Mutating a minibinder against a stress-response A/B barrel protein

The starting design is an 83-residue minibinder with no well-defined position on its target, a stress-response A/B barrel domain-containing protein from Bacillota. All structures and binding changes here are computed predictions, not laboratory measurements.

Target: MVKHIVIYQLREDCDKQAAVQEISQALESLVGVIPGLQWLEVCPTYQGDADYVLYSEFDSAEALAGYQVHPDHVAAKEVVHKYVATRMAADYEY

Starting binder: QSAEEYARELRLIRREVRAMRVLLQRGATRASFSYGMRPSLAEVQRAYRQVYAEMAPEIEALGFRLEINFDDPDFPGFTARRR

A model of the two together, with the target as the first chain:
Amino acid sequence: MVKHIVIYQLREDCDKQAAVQEISQALESLVGVIPGLQWLEVCPTYQGDADYVLYSEFDSAEALAGYQVHPDHVAAKEVVHKYVATRMAADYEY
Amino acid sequence: QSAEEYARELRLIRREVRAMRVLLQRGATRASFSYGMRPSLAEVQRAYRQVYAEMAPEIEALGFRLEINFDDPDFPGFTARRR
């Protein structure tokens, strides 16, 4: 089991609340479509430097690798690319 | 890009590599950082390479390999993976 966690800052020149909602819709719909993606949520932050957190769980490191190149995920990332200024990711085996 | 702007980029990238180090020390098996969505500008890439030369040894001391890949579709920039 793998947790894939990404912390994002959005561009200051966008409506951050609307951007997070659009990103959430694009990414959360991938659960049940992409093999081995068990759970995915997009969580706005309440404080700190980041604007939102992506929290996801995968069956394995192999499933996470497949997700990263999956056509539906690649398509959803176009929404993310419109708004994101920085990102930091960490993967945990558990 | 001015010398001040370049120095600011270095400080931000250095800070993010320090954050990666903490995550790896706390049990992450992989960590990635991307400054901007398109680090295609030569000056930004130069800043990454300068920080790599400065800080890769401390990531490697933890048992990870620090890599630069500006063409990574998910995380263009730094990735640390267990060696």

Each mutant is built on and compared with the template, the best design so far. Mutations are always in the binder.

S32E+Y35I+G36D gives a predicted gain. The binder now settles with its first strand alongside a target strand. E32 makes a backbone hydrogen bond with target A89 and a salt bridge with target R87. I35 just brushes target A85 and T86, while D36, in the following loop, rests on A85 and hydrogen bonds to it, backbone to backbone. Strand pairing supported by opposite charges plausibly fixes the position, though no single mutation can take the credit. This mutant becomes the template.

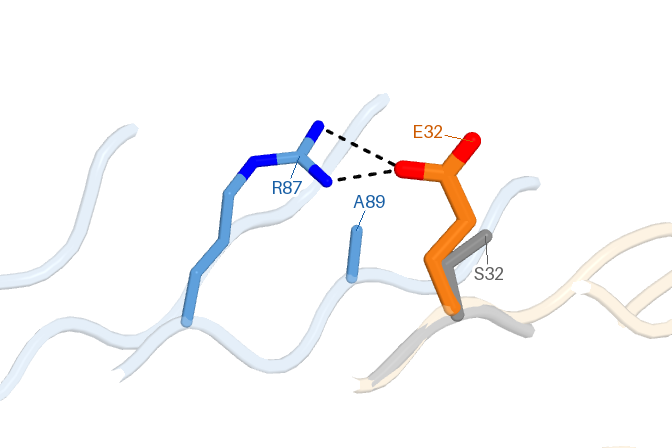
S32E beside target R87 and A89, with the old side chain gray, the new one orange and target residues blue. These views use one predicted model apiece and draw its polar contacts as dashes; the text counts only contacts that most of the models share.

A28E+I35V+P73T brings a large predicted loss, and the binder can no longer be placed reliably. In the template, loop residue A28 lies against target Y92, I35 grazes target A85 and T86, and P73, in another loop, grazes target H81. Glutamate may be too long or too polar beside the tyrosine, and removing proline may loosen its loop. The template stays.

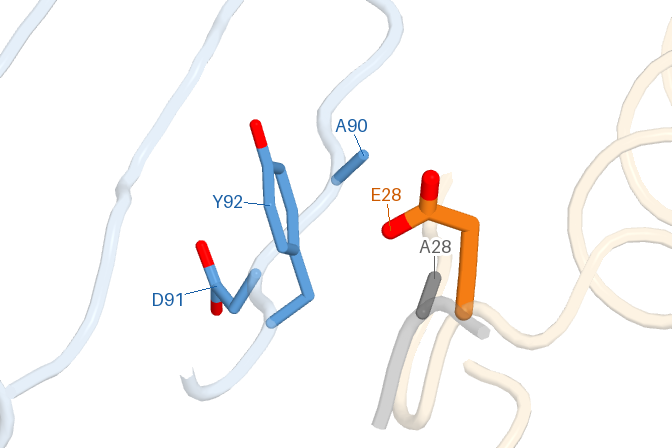
A28E with target A90, D91 and Y92.

With R26L+A28N+R38Y, predicted affinity decreases sharply. R26, on the first helix, had light contact with target Y92, next to A28. Loop residue R38 hydrogen bonded to the backbone of target H81, despite lying near the positive target R11. Tyrosine removes that like-charge pairing but may sacrifice the hydrogen bond. The mutant has no settled position in which to check this, and it is dropped.

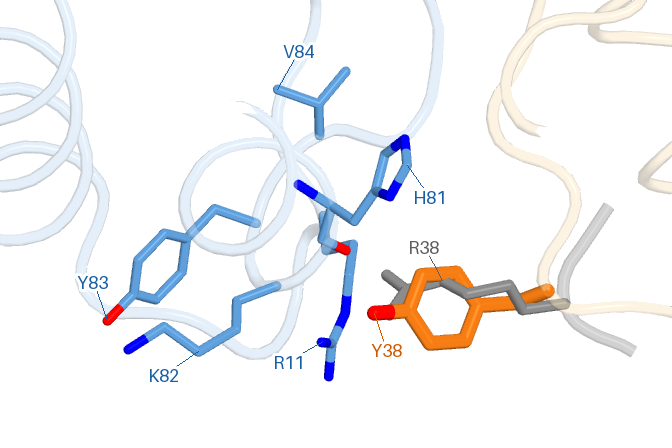
R38Y with target R11, H81, K82, Y83 and V84.

A28L+F75L is also a large predicted loss. The template has A28 against target Y92 and loop residue F75 against target R87, whereas the mutant finds no dependable fit. Both positions remain hydrophobic, so size or shape is the likelier problem: one side chain grows and the other gives up its flat ring.

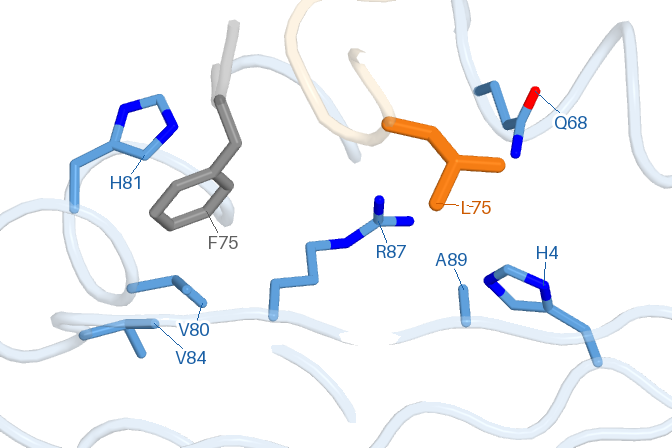
F75L, overlaid on the template's pose, with target H4, Q68, V80, H81, V84, R87 and A89.

Predicted affinity falls steeply for L23F+A28L, and the binder's placement again becomes uncertain. L23 reached from the first helix to target M88, and A28 met target Y92. Both mutations add bulk where the surfaces already touch, which suggests crowding. A28L is shared with the previous mutant, making it a suspect, and neither mutant is kept.

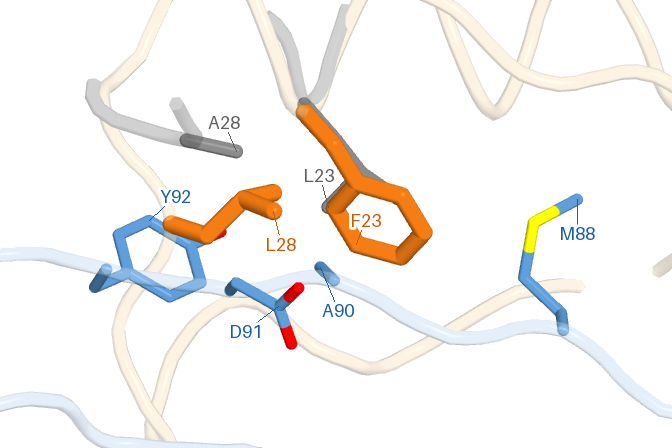
A28L and L23F, overlaid on the template's pose, with target M88, A90, D91 and Y92.

R30K+A31K+D74N produces a large predicted loss, with no clear bound arrangement. In the template's strand, R30 pairs with the backbone of target D91 and forms a salt bridge to its side chain, while A31 skims target A89 and A90. Loop residue D74 has a salt bridge to target K77 and a hydrogen bond to target H81. Asparagine cannot keep that salt bridge, and lysine may not fit at position 31, but these effects cannot be separated.

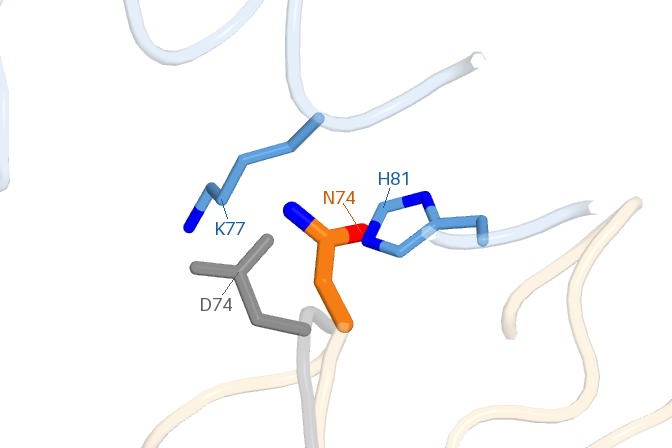
D74N with target K77 and H81.

For A31R+D36N+R38E, predicted affinity again decreases greatly. A31 lay lightly against target A89 and A90, D36 paired with target A85, and R38 bonded to the backbone of target H81. The mutant has no trustworthy placement. Glutamate at 38 might seem a better neighbor for target R11, yet it cannot donate a hydrogen bond as arginine does. The long, positive side chain at 31 or the lost charge at 36 could equally be responsible. The template is unchanged.

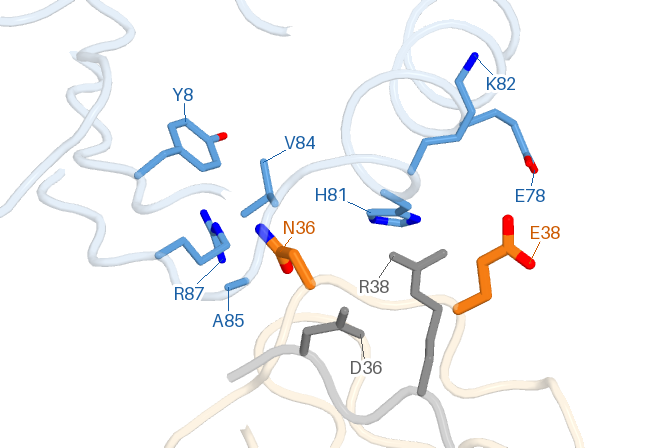
D36N and R38E with target Y8, E78, H81, K82, V84, A85 and R87.

T29V increases predicted affinity. This strand residue keeps its backbone pairing with target D91 and its contact with target E93. It gives up threonine's additional hydrogen bond to the D91 backbone and packs against that residue instead. Valine has nearly the shape of threonine, with a methyl replacing the hydroxyl, so nonpolar packing seems to be worth more here than the polar contact. V29 is carried forward.

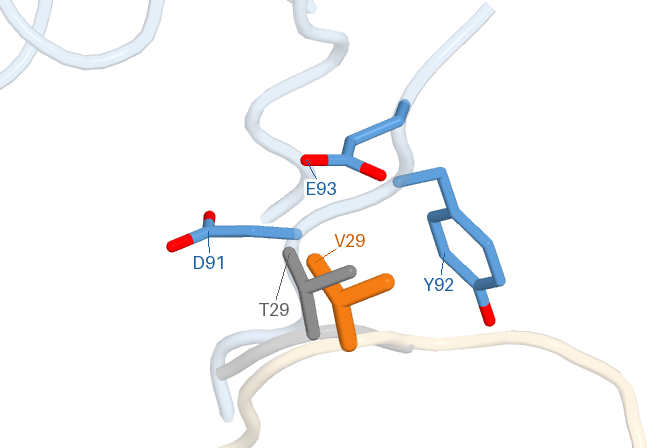
T29V with target D91, Y92 and E93.

R30F, at the next strand position, yields a predicted gain. In the current template, R30 pairs with and lies against target D91 but no longer shows its earlier salt bridge. Phenylalanine makes the same contacts, so they do not explain the improvement. One possibility is that it steadies the strand, a conformation aromatic residues tend to favor. F30 joins the template.

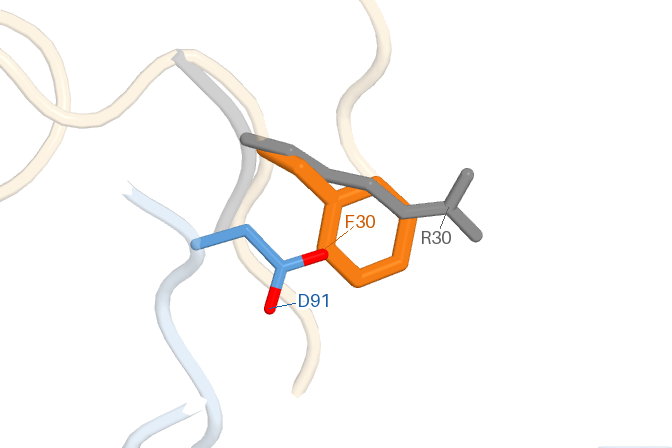
R30F with target D91.

Predicted affinity increases with S34E+E43S. S34 met target R87 only through backbone pairing. E34 keeps this, lies against the arginine and adds a salt bridge, so R87 now engages both E32 and E34. Position 43, on the second helix, has no consistent target contact before or after, and binder E16 loses contact with target M88. The new salt bridge is the likeliest cause, although an indirect effect of E43S is possible. Both mutations are kept.

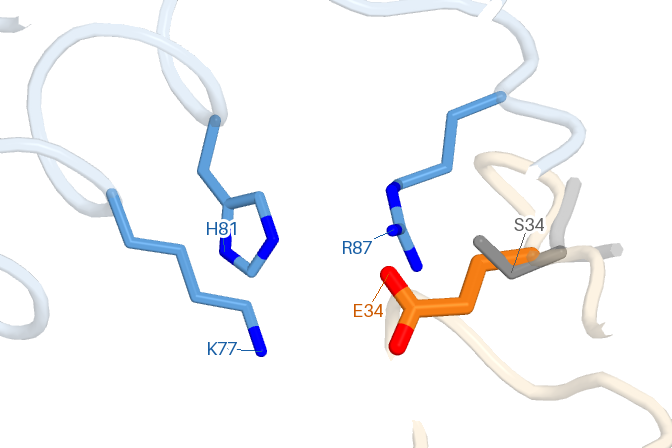
S34E with target K77, H81 and R87.

E32S+E34S, which restores the original serines, causes a large predicted loss. Backbone pairing with target A89 and R87 survives, but the salt bridges to R87 disappear. Other packing shifts too: binder E16 and M37 gain contacts, while L23, D36 and F75 lose packing against target A90, A85 and H81, respectively. Since the strands remain paired, the result suggests that charge matching adds much to what the backbone supplies. The template keeps its glutamates.

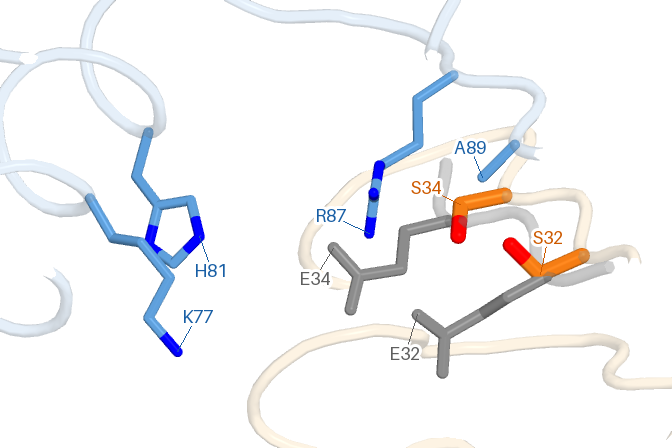
E34S and E32S with target K77, H81, R87 and A89.

F75L alone leaves predicted affinity about the same. In this template, F75 sits against target H81 and V84, and leucine covers the same residues. Binder D72 gains a hydrogen bond to H81, while L23 slips off target A90. An aromatic ring appears unnecessary here, which points toward A28L in the earlier A28L+F75L loss, although the template has since changed. F75 is retained.

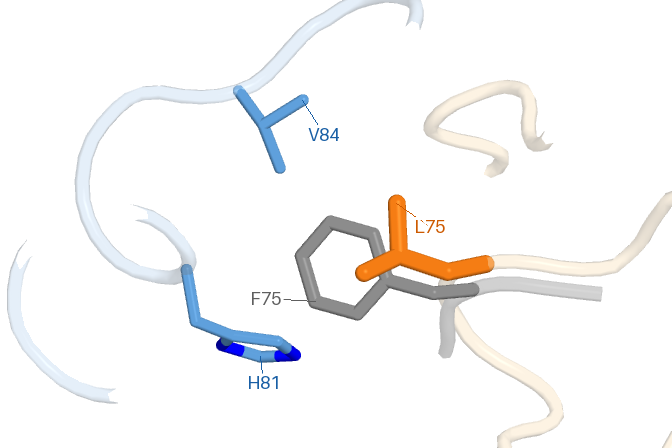
F75L with target H81 and V84.

A large predicted loss follows from V29R+F30R+E34S. Backbone pairing persists, and R29 and R30 form salt bridges with target E93 and D91, respectively. However, position 29 stops packing against D91, and position 34 loses its packing and salt bridge with target R87. Binder R38 also moves clear of target R11. Salt bridges are evidently not interchangeable: the new ones do not appear to repay the removal of valine, phenylalanine and glutamate. The mutant is set aside.

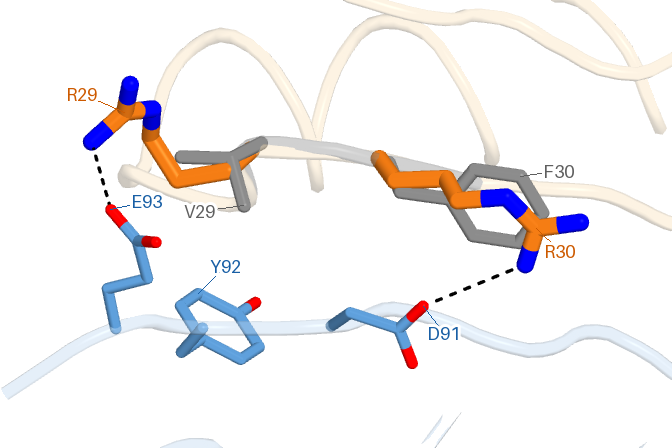
V29R and F30R with target D91, Y92 and E93.

A28K+D36I decreases predicted affinity sharply and leaves the binder without a definite position. These loop residues flank the pairing strand, with A28 against target Y92 at one end and D36 paired with target A85 at the other. Lysine may crowd the tyrosine, and branched isoleucine may distort the loop. Neither mutation is carried forward.

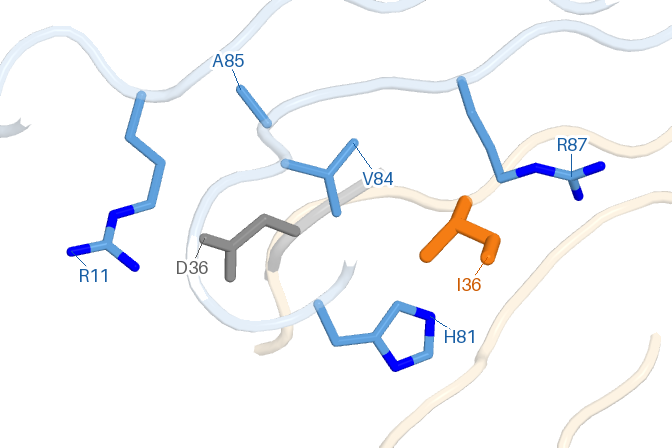
D36I, overlaid on the template's pose, with target R11, H81, V84, A85 and R87.

V29G results in a large predicted loss. Glycine preserves the backbone hydrogen bond with target D91 but has no side chain to lay against D91 and E93. New contacts from binder E16 to target M88 and binder D72 to target H81 do not compensate. Together with T29V, this suggests that position 29 benefits from nonpolar packing, and perhaps from a branched side chain that stiffens the strand. Valine stays.

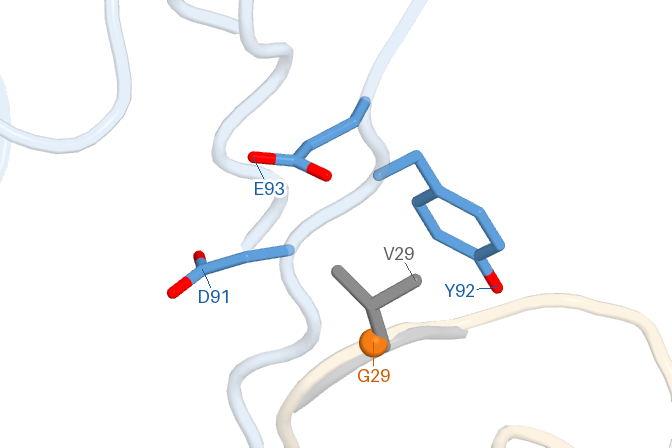
V29G with target D91, Y92 and E93.

With L23F alone, predicted affinity is essentially unchanged. Phenylalanine reaches from the helix to target M88 and A90, as leucine does. Binder E16 gains contact with M88, while E34 loses its packing against target R87. The site seems to tolerate either hydrophobic residue, which again implicates A28L in the earlier double mutant, though on a different template. L23 is retained.

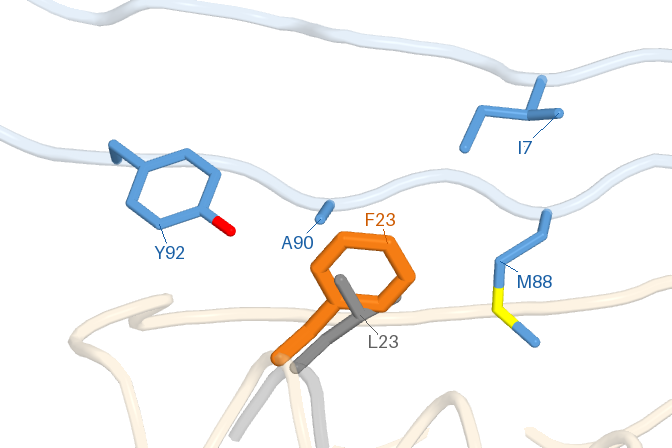
L23F with target I7, M88, A90 and Y92.

The best design is therefore T29V+R30F+S32E+S34E+Y35I+G36D+E43S, a large predicted gain over the start, with a confidently modelled interface.

Final binder: QSAEEYARELRLIRREVRAMRVLLQRGAVFAEFEIDMRPSLASVQRAYRQVYAEMAPEIEALGFRLEINFDDPDFPGFTARRR

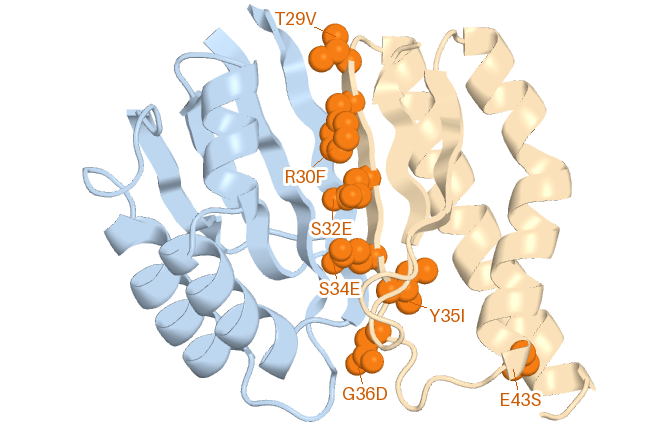
The whole final complex, with the target pale blue, the binder pale orange and side chains that differ from the start as orange spheres.

Against this target, the predictions favor a binder strand that pairs along the stretch from A85 to E93. Binder positions 29 and 30 bond to the backbone of target D91, 32 to A89, 34 to R87 and 36 to A85. On that framework they favor glutamates at 32 and 34 to meet target R87, valine at 29 and phenylalanine at 30. Hydrophobic side chains complete the modelled interface: binder M20, L23 and F33 around target M88, I35 against target T86, and F75 against target H81 and V84. Leucine and phenylalanine serve about equally at 23 and 75.

The predictions disfavor glycine at 29 and removal of the glutamates that meet target R87. They also suggest keeping position 28 small beside target Y92, avoiding long, positive side chains at 31, and preserving binder D36 and R38. That advice is less certain, because those positions were only ever changed together with others.